Ranking minibinder mutants against a Leptospira TetR regulator

The target is a TetR family transcriptional regulator from Leptospira.

Target sequence: MAVRDPEDKKERILSSALRLFTERGFAATPMPELAKEAGIGAGTIYRYYKSKEELVNELYRFWKLKFHDALQKGFPKNASAKERFFHLWKALGNFYQEYPESFEFLELHSHSPYLDEESRKVTSETMQHLAAFLEDAKSRGEVRTELGSMELVSLCYGAFVGMVKLAKGGFVKLDKKALLRAGEILWRGIAS

Starting binder: MTPREEAKELMSEDTLELFLYVLSKDGDTKDYFEKNGVDPNDPDGLTDDDFKYVIRIWKRHSR

This is the structural model for those sequences.
Amino acid sequence: MAVRDPEDKKERILSSALRLFTERGFAATPMPELAKEAGIGAGTIYRYYKSKEELVNELYRFWKLKFHDALQKGFPKNASAKERFFHLWKALGNFYQEYPESFEFLELHSHSPYLDEESRKVTSETMQHLAAFLEDAKSRGEVRTELGSMELVSLCYGAFVGMVKLAKGGFVKLDKKALLRAGEILWRGIAS
Amino acid sequence: MTPREEAKELMSEDTLELFLYVLSKDGDTKDYFEKNGVDPNDPDGLTDDDFKYVIRIWKRHSR
């Protein structure tokens, strides 16, 4: 048998899954096509993943953890709400610039019925940290209180997602300057 | 730099805790934790080899 590191085959499966699940979605991506894309035998993929659900959930958790860490790493807990907001906003932009396909994968598959409890826990932890930031900012008088913290998360994150979709379609260019201008507008909208 | 120190530079403490939880539930990484007696709720109990494994999985898609 030609000896390949089992980690190499698993990495190729996950890379192929990222591309195909993003381009075609979950339902339209059968396991044999994933194997073909990964350059492995159709039976071989089942040695690594018993089902498409197992595969998409492992891929989702991995990238959601990367996303979570991008937001949390270096988070300036004791800074002003403005500084904390722009830390998170820039982290979103940096993650998309570095991992655009992974960001699109996460957005396409978020809240889908095939995500398991462990995947939902990673999403929930990320959302809880974002909401906790806004609750703290409200308590300090730095952020408006007309909407709940989760609703403010949705407004800001939804705006970022909307801009990413326009940029992918070629309608706008989402460079660092455009991102910062959008963040400034959003900050003015939520600041007290 | 030790593997423990490297893990702390690669990811936040909060992310490391959540990652250990996820690894303890996932397929082949769950098998590693069970075979090596790794307690995902006790990061201080992880060996250097455990951290090398955790770092390898963390970097799996870095390319």
């Amino acid at each position: 048998m030609a000896v390949r590191d089992p980690e190499d085959k698993k990495e190729r499966i996950l890379s192929s899954a990222l591309r195909l699940f993003t381009e075609r979605g979950f339902a339209a991506t059968p396991m044999p096509e994933l194997a073909k894309e990964a350059g492995i035998g159709a039976g071989t993929i089942y040695r690594y993943y018993k089902s498409k659900e197992e595969l998409v959930n492992e891929l989702y958790r991995f990238w959601k953890l990367k996303f979570h860490d991008a937001l949390q790493k270096g988070f300036p807990k004791n800074a002003s709400a403005k500084e904390r907001f722009f830390h998170l906003w820039k982290a979103l932009g940096n993650f998309y610039q570095e991992y655009p396909e992974s960001f699109e994968f996460l957005e396409l598959h978020s809240h889908s019925p095939y995500l398991d409890e462990e995947s939902r826990k990673v999403t929930s932890e990320t959302m809880q940290h974002l909401a906790a930031f806004l609750e703290d900012a409200k308590s300090r008088g730095e952020v408006r209180t007309e909407l709940g913290s989760m609703e403010l998360v949705s407004l800001c994150y939804g705006a970022f997602v909307g801009m990413v979709k326009l940029a992918k379609g070629g309608f706008v260019k989402l460079d660092k300057k455009a991102l910062l201008r959008a963040g400034e507008i959003l900050w003015r909208g939520i600041a007290s | 730099m030790t593997p423990r120190e490297e893990a702390k530079e690669l990811m936040s403490e909060d992310t490391l805790e959540l990652f250990l939880y996820v690894l303890s539930k996932d397929g082949d990484t769950k098998d590693y934790f069970e075979k090596n007696g790794v307690d995902p709720n006790d990061p201080d109990g992880l060996t250097d080899d455990d951290f090398k494994y955790v770092i390898r999985i963390w970097k799996r898609h870095s390319r």

Every structure and outcome here is a computed prediction that no experiment has confirmed.

1. Binder loop residue D26 forms a salt bridge with target R61 but sits near the like charge of target E58. If I may ask, does D26M loosen the binder's hold? Prediction: No, the hold is about the same, and the starting design remains the incumbent, the best so far. Methionine rests against both target residues. Losing the salt bridge may be offset by the new packing and the relief from repulsion.

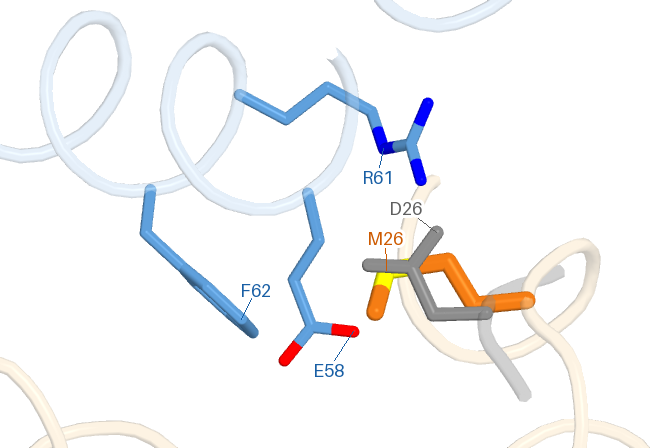
D26M beside target E58, R61 and F62, with the old side chain gray, the new one orange and target residues blue. The close-ups each come from a single predicted structure, whose polar contacts are dashed; the text follows the consensus of the predictions, so the two can differ.

2. Binder loop residue S12 hydrogen-bonds to target D69, partly through the backbone. How, does S12K change binding? Prediction: It erodes binding severely. The mutant cannot be placed reliably on the target, so its contacts are unknown. A long, positive side chain may fit poorly where the small serine sits.

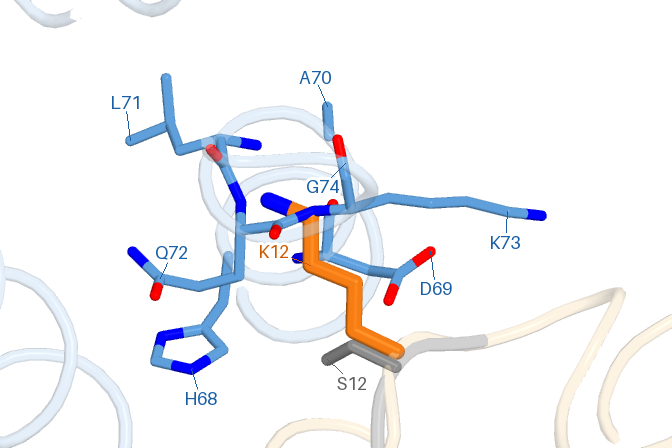
S12K laid onto the earlier design's pose, near target H68, D69, Q72 and K73.

3. V22, in binder helix 2, lies against target R61 and L65. If the V22R mutant were built, would it beat the incumbent? Prediction: Probably not; it would fall short. Arginine keeps those contacts and forms a salt bridge with target E118, but brings its positive charge near R61. Binder L18, Y21 and K25 also lose their packing against target V122, K121 and E118, respectively. Repulsion and disturbed packing along the helix probably outweigh the new bridge.

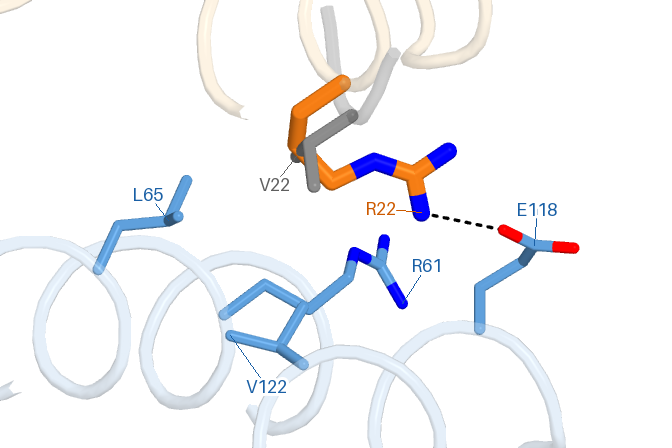
V22R with target R61, L65, E118 and V122.

4. R60, in the binder's tail, forms salt bridges with target E7 and E58 and lies against E11, L14 and the similarly charged K10. Does R60E reduce the hold on the target? Prediction: Yes, the hold is reduced. Glutamate loses those contacts and sits near the negative E7, and a new hydrogen bond from binder S62 to target K66 does not compensate. The likely problem is an acid facing a largely acidic patch.

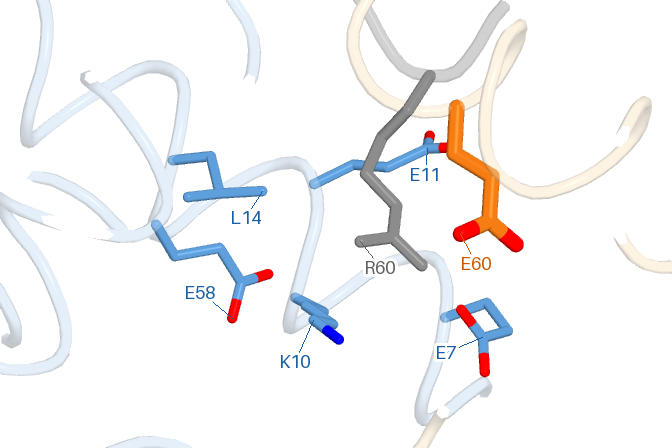
R60E with target E7, K10, E11, L14 and E58.

5. E9, in binder helix 1, makes a backbone hydrogen bond to target K73. Briefly, what does E9R do to binding? Prediction: It leaves binding much as it is, and the incumbent stays. The bond survives the charge reversal, presumably because it does not depend on this side chain.

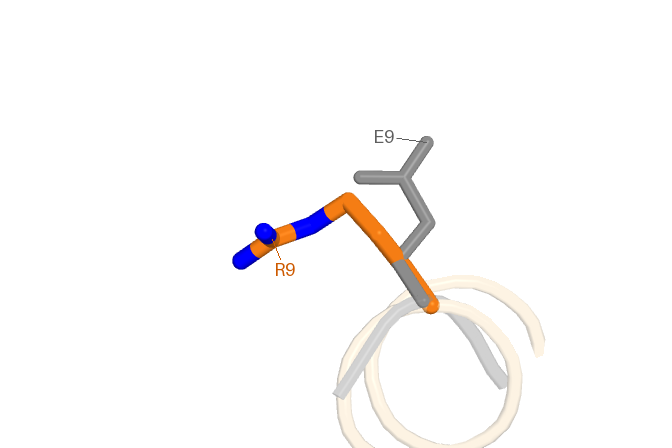
E9R, with no target residue close enough to be drawn.

6. Binder loop residue M11 only grazes target D69 and K73, while binder R60 pairs with target E7 and E58. Would a mutant carrying M11R and R60Y outdo the incumbent? Prediction: Probably not; it would fall far short. No dependable bound arrangement emerges, so contacts cannot explain the drop, and neither substitution can be blamed alone.

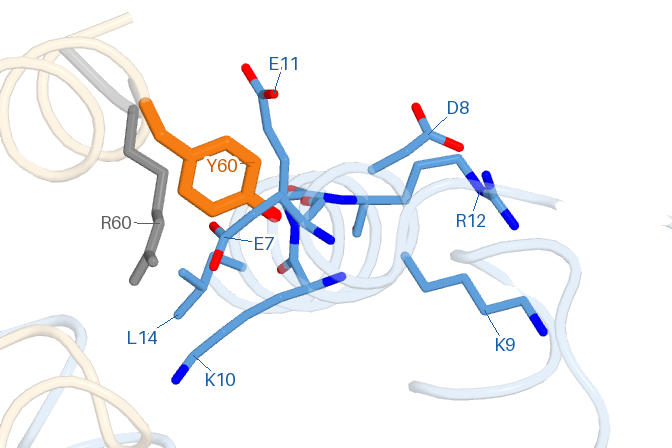
R60Y laid onto the earlier design's pose, near target E7, K10, E11 and L14.

7. Next to R60 and its salt bridges, binder H61 rests on target L14, F62 and W63. Do R60H and H61M together weaken the grip? Prediction: No, the grip is essentially unaffected, and neither is kept. H60 only brushes target E7 and E11, M61 lies against target F62 and K66, and binder S62 gains a hydrogen bond to K66. These new tail contacts may make up for the ones lost.

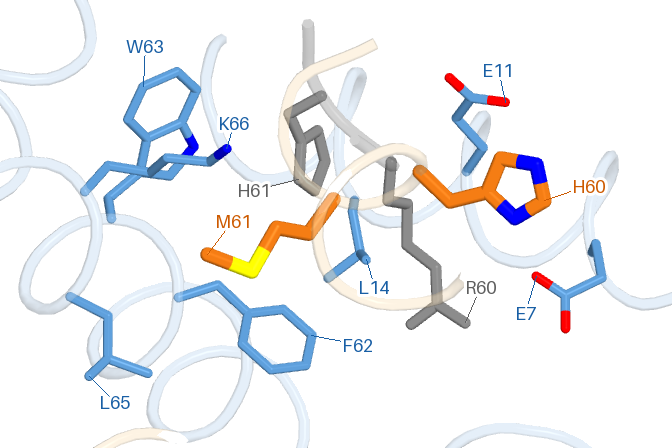
R60H and H61M with target E7, E11, L14, F62, W63 and K66.

8. D14, in binder helix 2, hydrogen-bonds to target H68. How would you sum up the effect of D14S? Prediction: It boosts binding, and this mutant becomes the incumbent. Serine keeps the bond to H68 and adds contact with target H129, although binder S12 now bonds to target D69 only through the backbone. A small, neutral hydroxyl group seems to suit the space by these histidines better than a carboxylate.

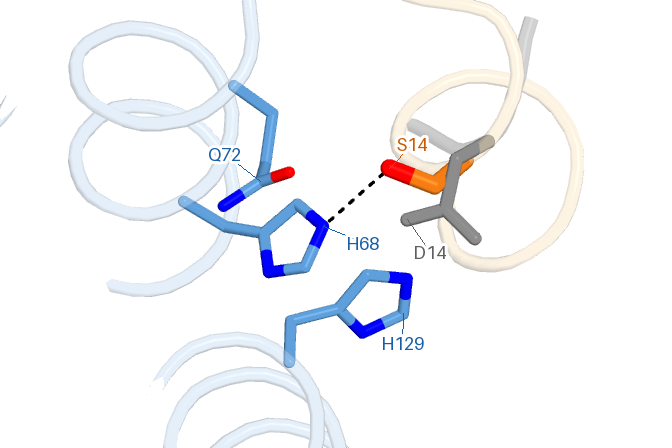
D14S with target H68, Q72 and H129.

9. Binder M11 skims target D69 and K73, and Y21, in binder helix 2, leans on target E118 and K121. Would M11Y with Y21I beat the incumbent? Prediction: Probably not; it would trail by a wide margin. Y11 still makes only glancing contact, while I21 has no lasting partner. Binder K25 gains a salt bridge to target E118, and binder R60 loses its bridge to target E58. Isoleucine may lack the reach of the tyrosine ring, but M11Y could also contribute.

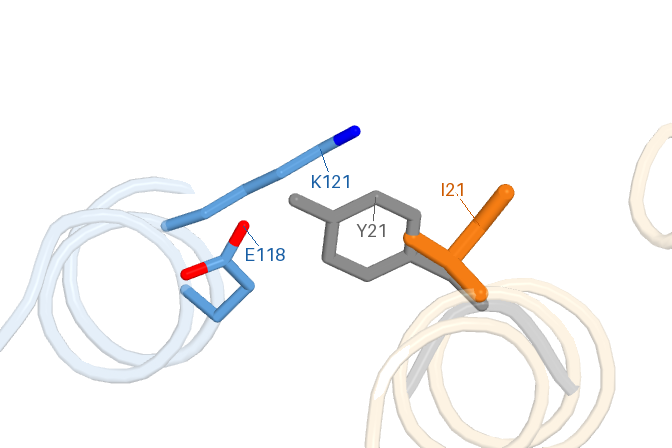
Y21I with target E118 and K121.

10. Binder S12 has a backbone bond to target D69 and touches Q72, while binder S14 meets target H68 and H129. Do S12T and S14E reduce the hold? Prediction: Yes, the hold weakens. T12 adds a hydrogen bond to D69 and contact with target K73, but E14 leaves both histidines for a salt bridge with target K77. That fits a preference for a small, neutral residue at position 14, though the two effects are not separated.

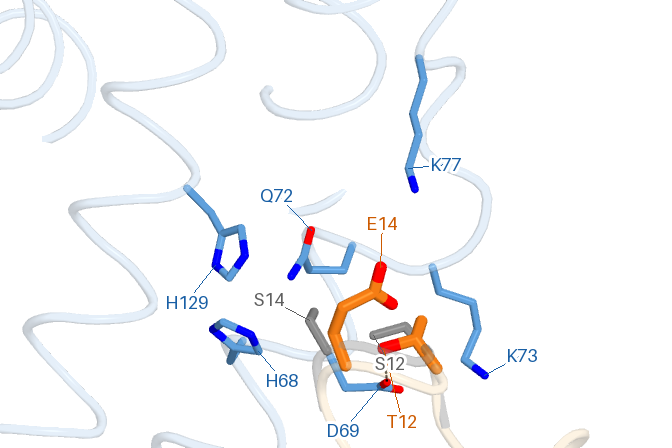
S12T and S14E with target H68, D69, Q72, K73, K77 and H129.

11. Neither T29, in binder helix 3, nor S62, in the binder's tail, touches the target consistently. In short, how do T29S and S62T change binding? Prediction: They boost it, and both join D14S in the incumbent. S29 still has no steady partner, whereas T62 settles against target L14 and F62, makes a backbone hydrogen bond to S15 and hydrogen-bonds to W63. Threonine's extra methyl group may help seat the tail on this hydrophobic patch, although an indirect effect of T29S remains possible.

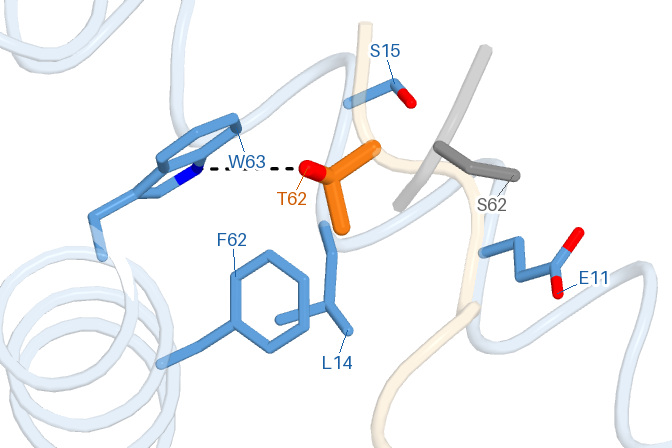
S62T with target E11, L14, S15, F62 and W63, the old binder laid onto the new pose.

12. Binder R60 still bridges to target E7 and E58 and touches K10 and E11. Assuming the R60F mutant were made, would it bind better than the incumbent? Prediction: Probably not; they would be about even, so arginine stays. The ring lies against target E7, K10, E11 and L14. Elsewhere, binder D28 loses its salt bridge to K10, and binder W58 its backbone bond to target K66. Aromatic packing apparently can stand in for charge pairing here.

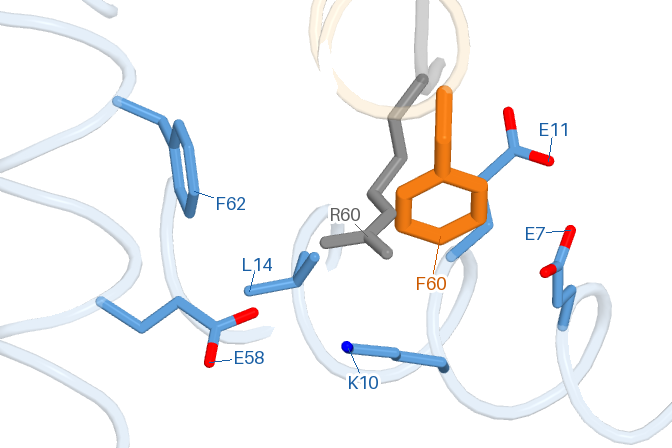
R60F with target E7, K10, E11, L14, E58 and F62.

13. Binder E9 has its backbone bond to target K73. W58, in binder helix 4, lies across target L65, K66 and D69, with a backbone bond to K66. Might E9W and W58D loosen the hold? Prediction: Yes, the hold is greatly reduced. The mutant has no trustworthy placement on the target. Replacing a broad ring with a short acid near D69 is the likelier cause, since position 9 tolerates arginine, but E9W cannot be excluded.

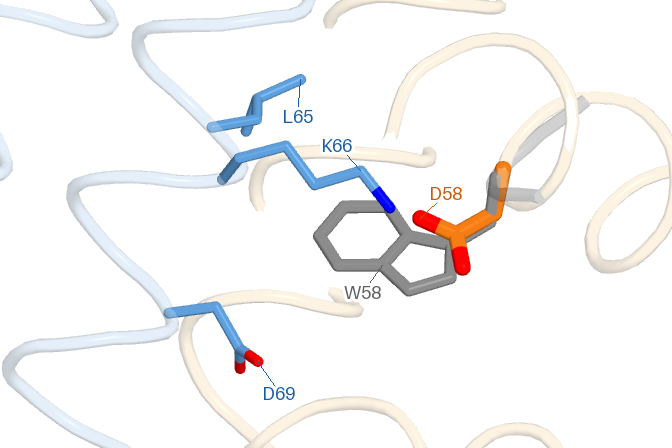
W58D laid onto the earlier design's pose, near target L65, K66 and D69.

14. R56, in binder helix 4, forms a salt bridge with target E7. What, in a phrase, does R56K do to binding? Prediction: It leaves binding about the same and is not carried forward. Lysine keeps the charge but makes no persistent contact, which suggests that this bridge contributes little.

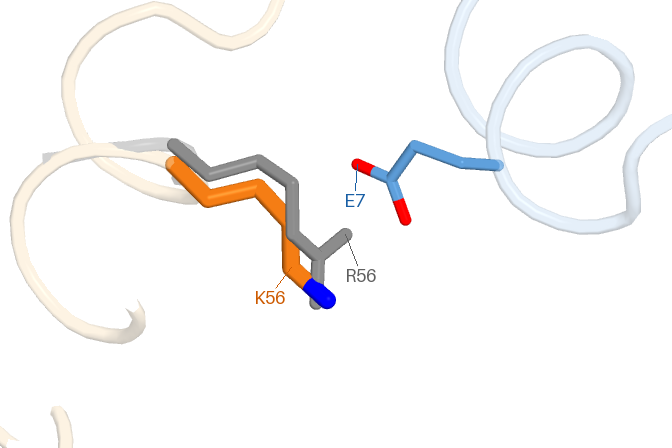
R56K with target E7.

15. Binder D26 pairs with target R61 near the negative E58. Binder T62 touches target L14 and F62 and bonds to S15 and W63. Would a mutant with D26Q and T62L beat the incumbent? Prediction: Most likely, yes, and it becomes the new incumbent. Q26 lies against E58 and R61 and hydrogen-bonds to R61. L62 trades threonine's hydrogen bonds for packing across target E11, L14, F62 and W63, and binder R60 now reaches F62 too. Less repulsion and fuller hydrophobic contact may both help, in unknown shares.

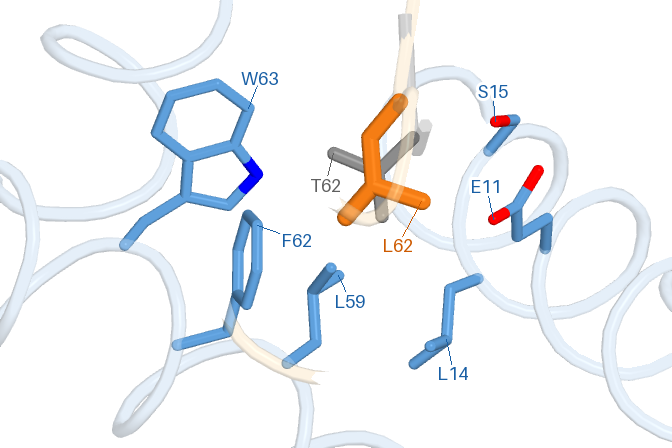
T62L with target E11, L14, S15, L59, F62 and W63.

16. L18, in binder helix 2, nestles among target L65, H68, V122 and E125. Does L18I reduce how well the binder holds on? Prediction: No, the hold is about the same, and leucine stays. Isoleucine touches the same residues, so the site seems to accept either branching pattern in a hydrophobic side chain of this size.

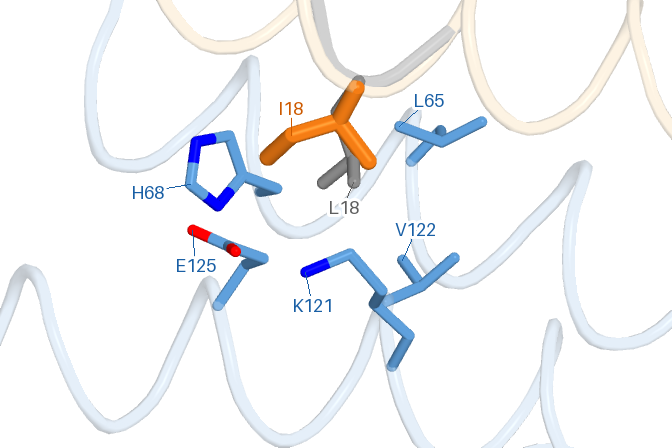
L18I with target L65, H68, K121, V122 and E125.

The best design overall is mutant 15, which carries D14S, D26Q, T29S and S62L relative to the start and is predicted to bind far better.

Final binder: MTPREEAKELMSESTLELFLYVLSKQGDSKDYFEKNGVDPNDPDGLTDDDFKYVIRIWKRHLR

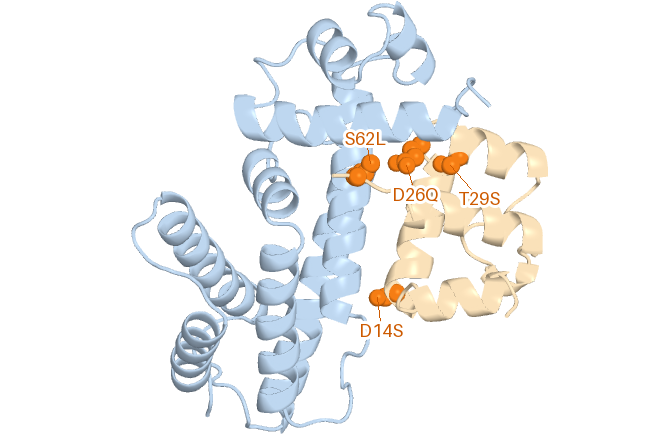
The whole final complex, with the target pale blue, the binder pale orange and side chains that differ from the start as orange spheres.

What does this target want from a binder? The predictions favor a helix that lays hydrophobic side chains around target L65, as binder L18, F19 and V22 do, with W58 joining from helix 4 and Y21 reaching target E118 and K121. Leucine and isoleucine serve about equally at position 18. The rings at 21 and 58 look worth keeping, though each is replaced only alongside another substitution. Small polar residues suit binder positions 12 and 14, beside target D69 and H68, respectively.

At the other end of the interface, the predictions favor leucine at binder position 62, against target L14, F62 and W63, together with a neutral glutamine at 26, beside target E58 and R61. Binder position 60 accepts arginine or phenylalanine, while 9 tolerates a charge reversal and 56 the loss of its salt bridge.

They disfavor lysine at binder position 12, arginine at 22 and glutamate at 60. Changing binder M11 also calls for caution, since both double mutants that replace it are predicted to bind far worse. A new salt bridge is no assurance of better predicted binding when it comes with lost packing along helix 2.